Nanobody variants against tRNA-Val4

The starting design was a 120-residue nanobody (VHH), modelled against the strands and an adjoining loop of a Bacillota protein annotated as tRNA-Val4. Nothing was measured, so all structures and outcomes here are computed predictions.

Target sequence: MKYYYEFNKDRLGNTRIVLPEKLSLFADFIEDISTVDEVDEYIGYIQNVINSRYIDFEITLNATSVIIKKEVTIVEHHYRIEEPHNSTMETEEFLKMLFLWRENC

Starting binder sequence: QLQLVESGGGLVQAGGSLRLSCTASGFAKGMGWFRQGPGKEREFVASILSTSTYTYYADSVKGRFTISRDNAKNTLYLQMNSLKSEDTAVYYCAAAENRRSSHEGVYDYWGKGTRVTVSS

Backbone model:
Amino acid sequence: MKYYYEFNKDRLGNTRIVLPEKLSLFADFIEDISTVDEVDEYIGYIQNVINSRYIDFEITLNATSVIIKKEVTIVEHHYRIEEPHNSTMETEEFLKMLFLWRENC
Amino acid sequence: QLQLVESGGGLVQAGGSLRLSCTASGFAKGMGWFRQGPGKEREFVASILSTSTYTYYADSVKGRFTISRDNAKNTLYLQMNSLKSEDTAVYYCAAAENRRSSHEGVYDYWGKGTRVTVSS
């Protein structure tokens, strides 16, 4: 992983990921993924974008969406009024982050 | 089981316009239009998410087609302007729970299609 990350548990025992502040919207998206099967589904979509089987792919969850392109992934918050309401990271790094989430959720 | 019913297809002269509708039996966050011309594979036309301001189009239809949806009515629309003979196809409505793509394999639910014929 290129970026700092840390796993911990909240008061209810739910797994949380701590990321650098500029990537905190990605934590919001990742934490909404509740099962290994769902993580594996998303990993598959991202791999298809990276290998050019898909041109693009977009997933929407309750509070956030990710737009996945070959080189870069954009996360957006649906309800945030203040700027910035989106963030970007390398698609390869986002994929690594999902593999880490898979092992810790 | 989500059911999708397309309507609005027909015969139209080149340069003309049509508006397609797709009514869904329930809510799906991802919806799109695909089409299959005679002797061709099914291809992407446009897609939209219920939660995004972005709309997505195949290069061949950009500037001529407009996708929109009415989430309260579970209805997807395709406004087709400046129609060309190569737009002749069966147009399919597609839906997915929480995703969209230009790739048809992403969508779980499909309508039976509505035929559009563009005469020159």

Numbering runs sequentially along each chain and follows no antibody scheme. Residues belong to the binder unless identified as the target's, which matters because both chains have a Y54.

The binder's long loop lay alongside a target strand, with N98 and R100 pairing backbone to backbone with target T60 and E58. R100 also formed salt bridges with target D56 and E58, while R99, S101, H103 and V106 covered an aromatic patch made of target Y45, Y54 and F57. A second contact area placed K29, L49, T51, Y54 and Y56 over target E58, T60, I67 and H78. Each candidate was made from, and compared with, the best design at that point, called the parent.

The first candidate replaced S with H at position 101, where serine hydrogen-bonded to the backbone of target D56 and rested on target F57. Following this replacement, the target was predicted to be bound far worse than by the parent. No reliable binding arrangement emerged. A ring may be too bulky so close to the target's backbone.

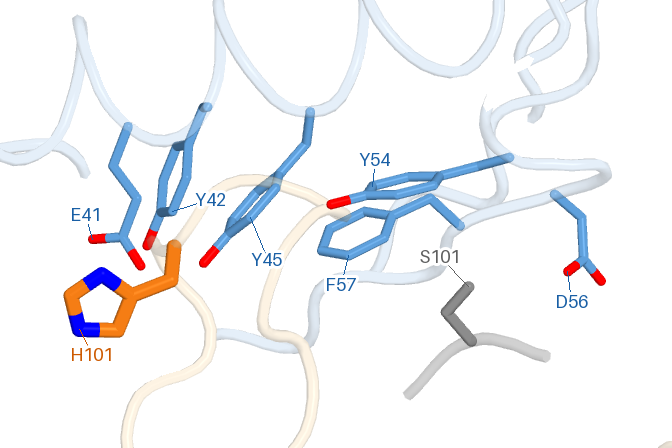
S to H at position 101, overlaid on the parent's pose, with the old side chain gray, the new one orange and target residues including Y54, D56 and F57 blue. The close-ups each come from a single predicted structure, whose polar contacts are dashed; the text goes by what most predictions agree on, which may be fewer bonds.

The next candidate combined L to F at position 49, E to G at position 97 and R to W at position 100. L49 had touched target E58 and T60, E97 had no steady contact, and R100 supplied the salt bridges. The prediction classed the set as strongly affinity-reducing. The binder could not be placed with confidence. Losing the arginine's charge pairing is a plausible cause, though it was not tested alone.

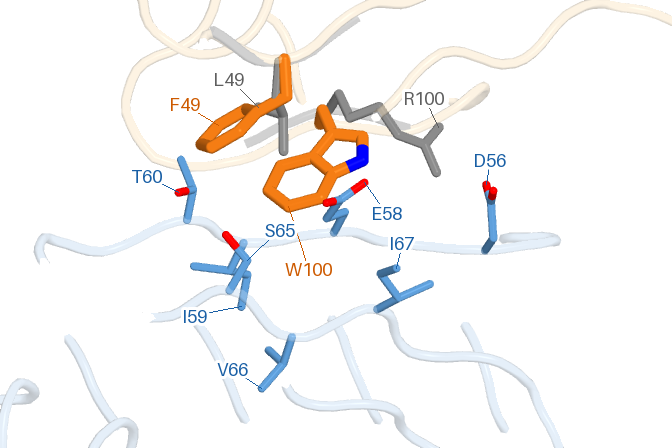
R to W at position 100 and L to F at position 49, overlaid on the parent's pose near target D56, E58 and T60.

H to M at position 103 replaced a ring that lay against target Y54. With methionine, the modelled binder held the target less firmly. Its placement was uncertain, but a flat ring may suit the target's tyrosine better than a flexible chain does.

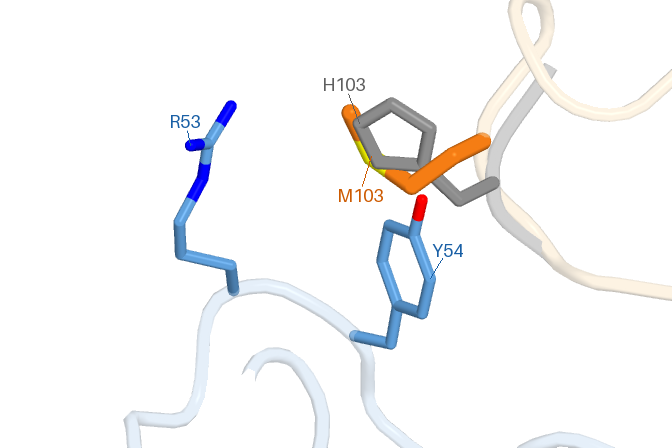
H to M at position 103, beside target R53 and Y54.

Y to H at position 54 changed a residue resting on target I67. The target was predicted to be bound better, and this candidate became the parent. Histidine only grazed target I67 and E76, while S102 gained a backbone hydrogen bond to target D56. The benefit may have come from a small shift in seating, since the local contacts do not explain it.

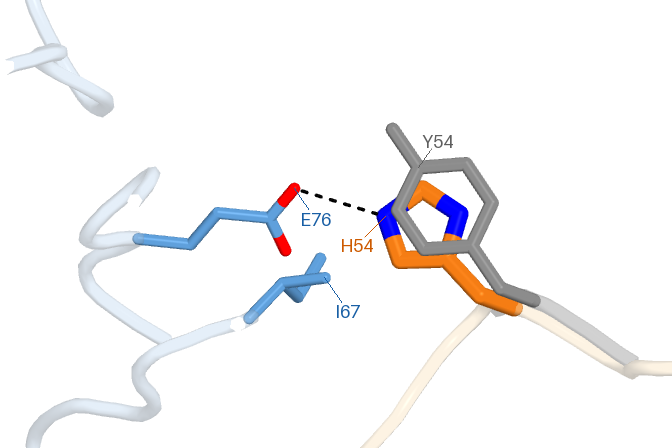
Y to H at position 54, beside target I67 and E76.

K to P at position 29, T to S at position 51 and E to D at position 97 came together. K29 had touched target T60, T51 had hydrogen-bonded to it and touched target H78, and E97 had no regular partner. The combination was computed to reduce affinity sharply, and gave no dependable pose. Proline may have distorted its loop, or serine weakened the packing, but the effects cannot be separated.

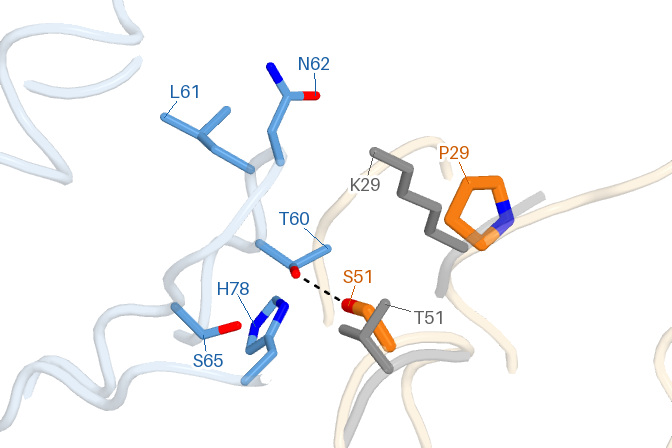
T to S at position 51 and K to P at position 29, near target T60, L61 and H78.

S to G at position 101 removed the side chain that met target D56 and F57. The binder was expected to hold the target far less firmly, and no clear pose was found. Glycine lacks the hydroxyl and loosens the backbone, either of which could unsettle this loop.

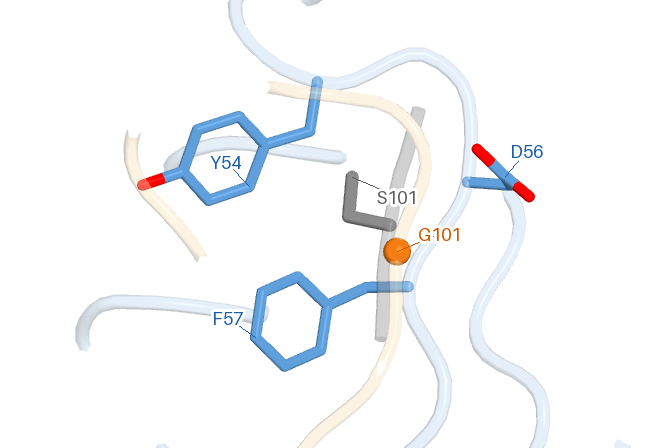
S to G at position 101, overlaid on the parent's pose beside target Y54, D56 and F57.

Another candidate carried L to S at position 49, S to W at position 50 and H to Y at position 54. L49 had lain on target E58 and T60, S50 had no lasting contact, and H54 only brushed target I67 and E76. Following these replacements, predicted binding was better than the parent's, and all three were carried forward.

W50 lay against target T60 and H78 and made a backbone hydrogen bond to target E58. S49 scarcely reached the target, and Y54 covered target I67 and I74. T51 switched its hydrogen bond from target T60 to target E76, which T53 also engaged, while N98 lost its bond to target Y42 and its packing on target T60. The smaller residue at 49 may have made room for tryptophan, though no single replacement can take the credit.

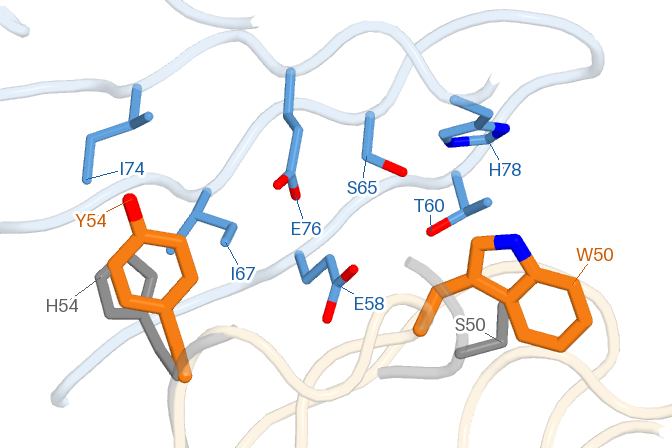
H to Y at position 54 and S to W at position 50, with the old binder overlaid on the new pose near target E58, T60, I67, I74 and H78.

T to D at position 51 altered the threonine that now touched and hydrogen-bonded to target E76. The predicted effect was strongly affinity-reducing. Aspartate sat close to that glutamate, and the hydrogen bonds from W50 and T53 disappeared, as did Y54's contact with target I74. Repulsion between the acids probably displaced the whole segment.

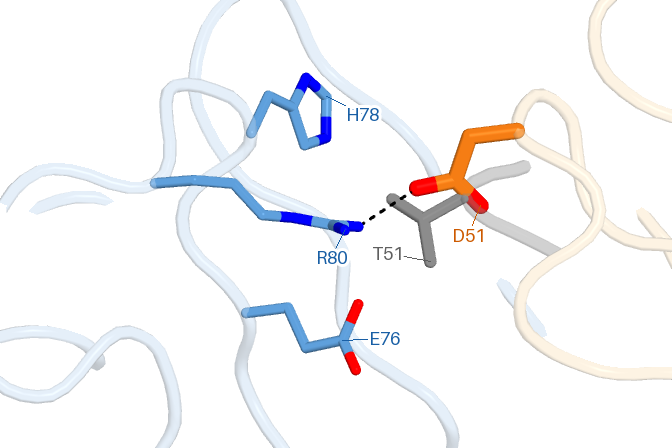
T to D at position 51, near target E76, H78 and R80.

T to G at position 53 removed the other threonine bonded to target E76. With glycine, the modelled binder held the target much less firmly. Position 53 lost contact, and although S49 gained a hydrogen bond to target E58, W50 lost its own, and T51 and Y54 each lost some packing. T53 seems to help hold its neighbours in place.

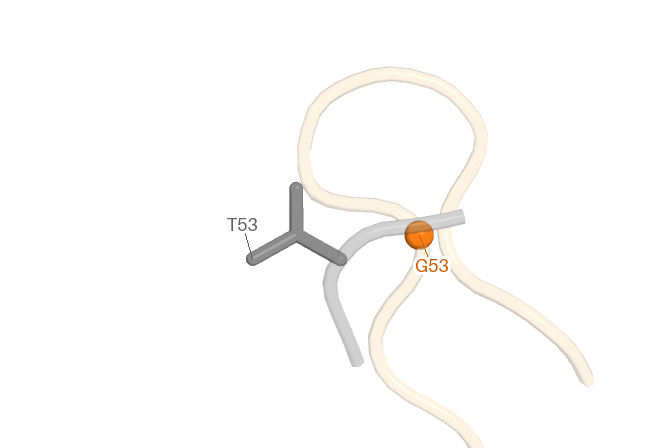
T to G at position 53, with the old binder overlaid on the new pose and no target residue near enough to draw.

K to S at position 29, Y to F at position 56 and S to D at position 101 were tried together. In the parent, K29 touched target T60 and bonded to the backbone of target L61, Y56 rested on target D56, and S101 met target F57 and the backbone of target D56. The target was predicted to be bound far better, and this candidate became the parent.

S29 still touched target T60, and F56 reached target I67 as well as D56. D101 lay against target Y54 and F57 and hydrogen-bonded to the backbone of target I55, D56 and F57. Elsewhere, Y54 gained a bond to target N86, R100 bonded to the backbone of target D56, and S102 settled against target I55. A carboxylate can accept hydrogen bonds from a run of backbone amides, which may have outweighed the nearby like charge of target D56, although the gain belongs to the set.

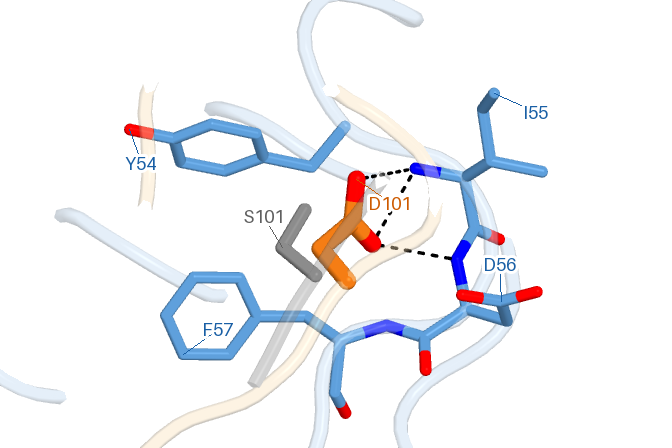
S to D at position 101, beside target Y54, I55, D56 and F57.

F to H at position 56 changed the ring lying on target D56 and I67. It was classed as causing a large loss of predicted affinity. Histidine kept only the contact with target D56, and S102 lost its hold on target I55 and D56. The smaller, more polar ring was probably a poor partner for target I67.

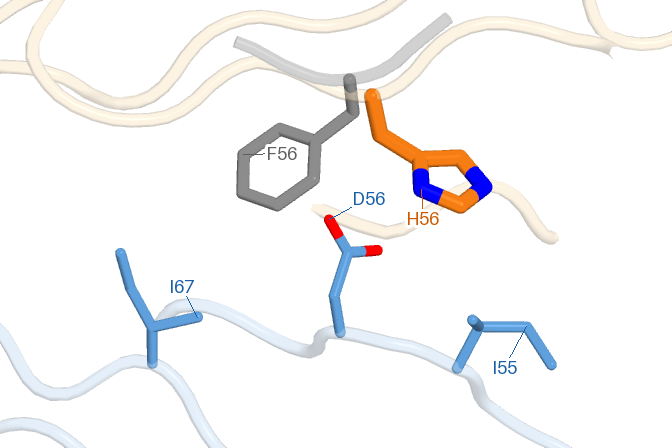
F to H at position 56, near target I55, D56 and I67.

The next candidate combined Y to L at position 54, F to I at position 56 and D to K at position 101. Y54 had met target I67, I74 and N86, F56 had covered target D56 and I67, and D101 had bonded to the target loop's backbone. The binder was expected to hold on far less firmly, and had no credible pose. Lysine cannot accept those hydrogen bonds, but losing the rings could also explain the result.

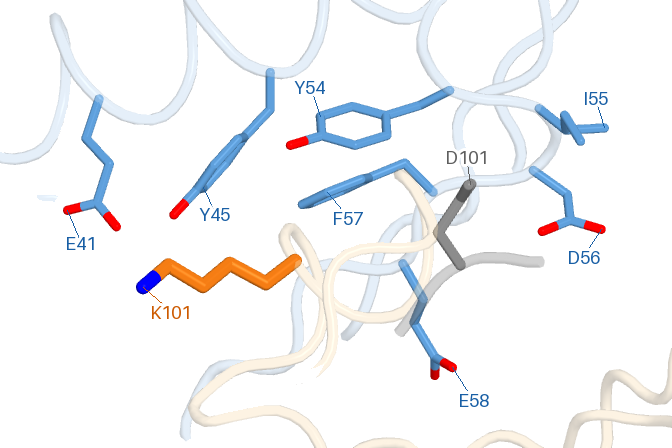
D to K at position 101, overlaid on the parent's pose near target Y54, I55, D56 and F57.

T to I at position 53, Y to L at position 54 and F to Y at position 56 altered the residues facing target E76, I67, I74, N86 and D56. Following these replacements, predicted binding was far worse, with no settled placement. Isoleucine cannot supply threonine's hydroxyl to target E76, which is one of several possible causes.

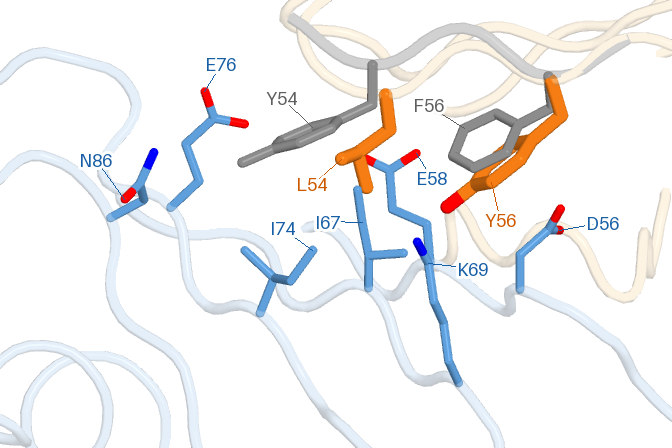
Y to L at position 54 and F to Y at position 56, overlaid on the parent's pose near target D56, I67, I74 and N86.

Y to L at position 54 was also tried alone, removing the ring on target I67 and I74 and the hydrogen bond to target N86. It was computed to be strongly affinity-reducing, and left the pose unresolved. This replacement could therefore account for the two preceding losses, without clearing its companions. Since histidine had served well in an earlier parent, the site may prefer a ring with a polar group over plain hydrophobic bulk.

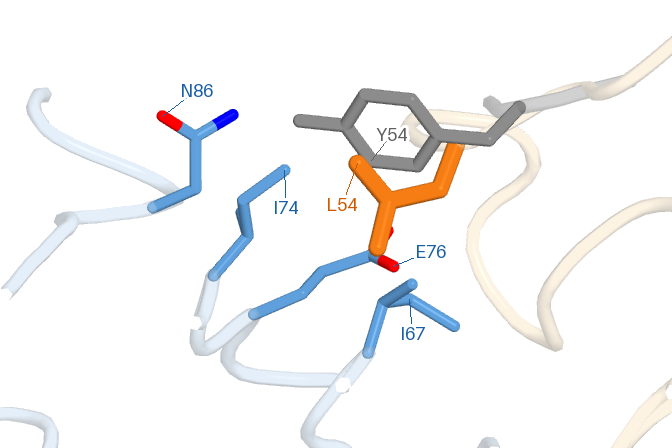
Y to L at position 54, beside target I67, I74, E76 and N86.

D to A at position 101 removed the carboxylate bonded to the backbone of target I55, D56 and F57. With alanine, the modelled binder held the target less firmly. A101 touched only target F57, while Y54 lost target N86, F56 lost target I67, and R100 lost its bond to the backbone of target D56. This suggests that aspartate's hydrogen bonds helped seat the wider interface.

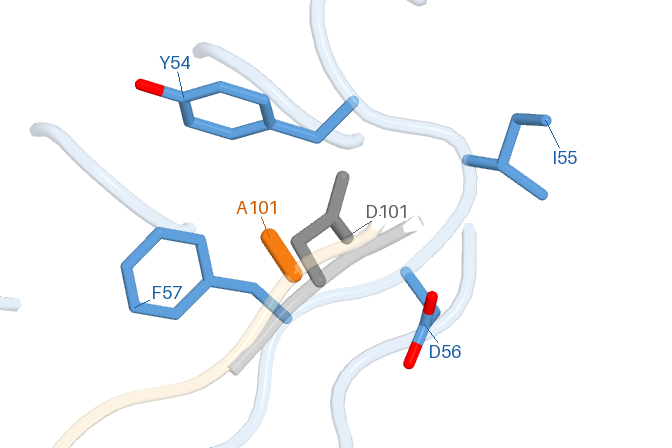
D to A at position 101, beside target Y54, I55, D56 and F57.

N to Y at position 98 changed a residue whose remaining contact was backbone pairing with target T60. The target was predicted to be bound far worse, and no trustworthy pose resulted. That backbone contact does not itself explain the loss, though a large ring might crowd the paired strands.

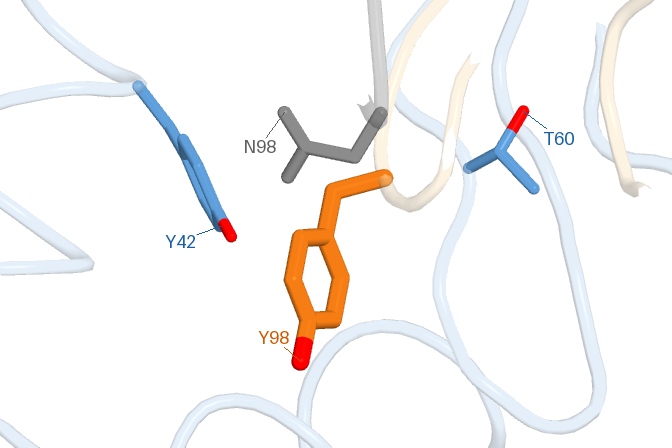
N to Y at position 98, near target Y42 and T60.

S to Y at position 102 replaced a serine that rested on target I55 and hydrogen-bonded to target D56 through both backbone and side chain. The prediction classed it as greatly reducing affinity. The binder's position was uncertain, but tyrosine probably could not fit where the short serine had.

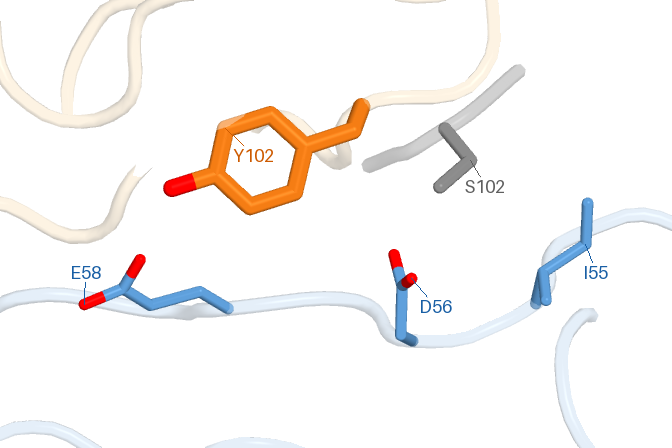
S to Y at position 102, overlaid on the parent's pose beside target I55, D56 and E58.

T to E at position 51 replaced the threonine bonded to target E76 and lying against target E76 and H78. With glutamate, the binder was expected to hold the target far less firmly. No firm pose emerged, but the result matched that of aspartate and again pointed to repulsion from target E76.

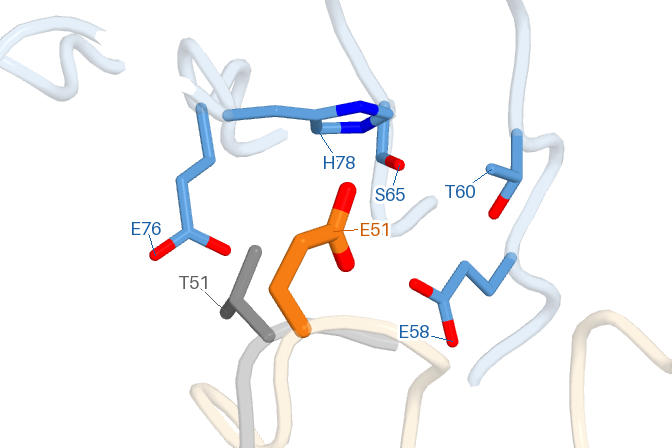
T to E at position 51, overlaid on the parent's pose near target E58, E76 and H78.

S to L at position 49, Y to N at position 54 and S to D at position 102 formed another candidate. S49 had skimmed target E58 and I67, Y54 had met target I67, I74 and N86, and S102 had engaged target I55 and D56. Following these replacements, predicted binding was far worse, and the complex was poorly defined. The lost ring, added bulk beside W50 and a new acid near target D56 could each have contributed.

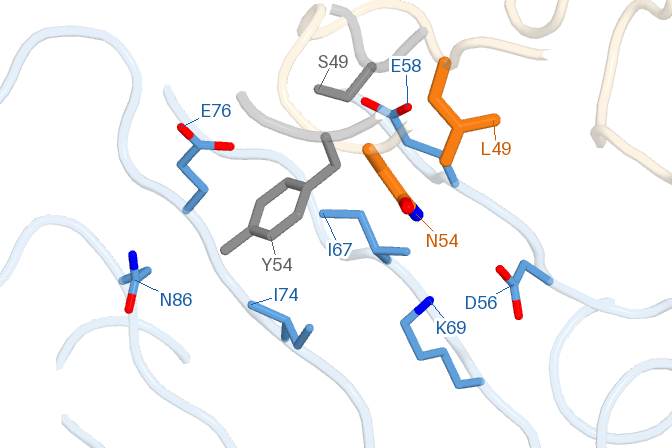
Y to N at position 54 and S to L at position 49, near target E58, I67, I74 and N86.

The best design overall was the candidate that introduced S29, F56 and D101. It differed from the start by K to S at position 29, L to S at position 49, S to W at position 50, Y to F at position 56 and S to D at position 101, with position 54 back at tyrosine. Its predicted binding was far better than the start's, and its interface was modelled with confidence.

Final binder sequence: QLQLVESGGGLVQAGGSLRLSCTASGFASGMGWFRQGPGKEREFVASISWTSTYTFYADSVKGRFTISRDNAKNTLYLQMNSLKSEDTAVYYCAAAENRRDSHEGVYDYWGKGTRVTVSS

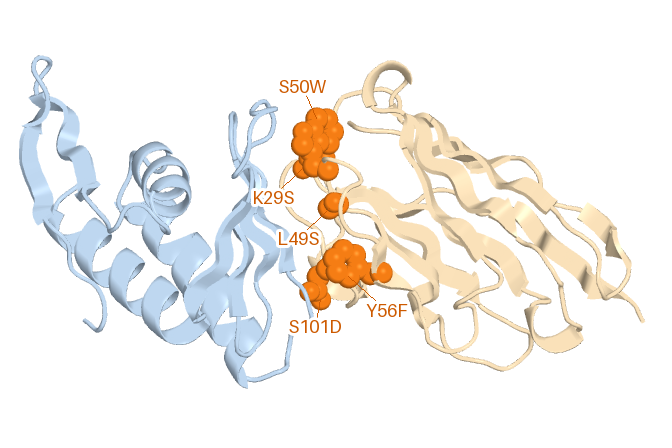
The whole final complex, with the target pale blue, the binder pale orange and the side chains that differ from the start as orange spheres.

Against this target, the predictions favor a long loop that pairs with the backbone of target E58 and T60, keeping N98 and a positive R100 beside target D56 and E58. They favor a short hydrogen-bond acceptor at 101, with aspartate the best supported, and a small polar serine at 102. R99, H103 and V106 cover the target's aromatic patch. In the second contact area, they favor hydroxyl-bearing threonines at 51 and 53 facing target E76, a ring with a polar group at 54, and phenylalanine at 56 reaching target I67. W50 over target T60 and H78, with serines at 29 and 49, belongs to the favored design, though these were tested only in combinations.

The predictions disfavor acids at 51, glycine at 53 or 101, leucine at 54, histidine at 56, methionine at 103, and rings at 98, 101 or 102. They also suggest judging charge by its immediate partners: an acid was unfavorable facing the side chain of target E76, yet favorable near target D56, where the target's backbone offered it hydrogen bonds.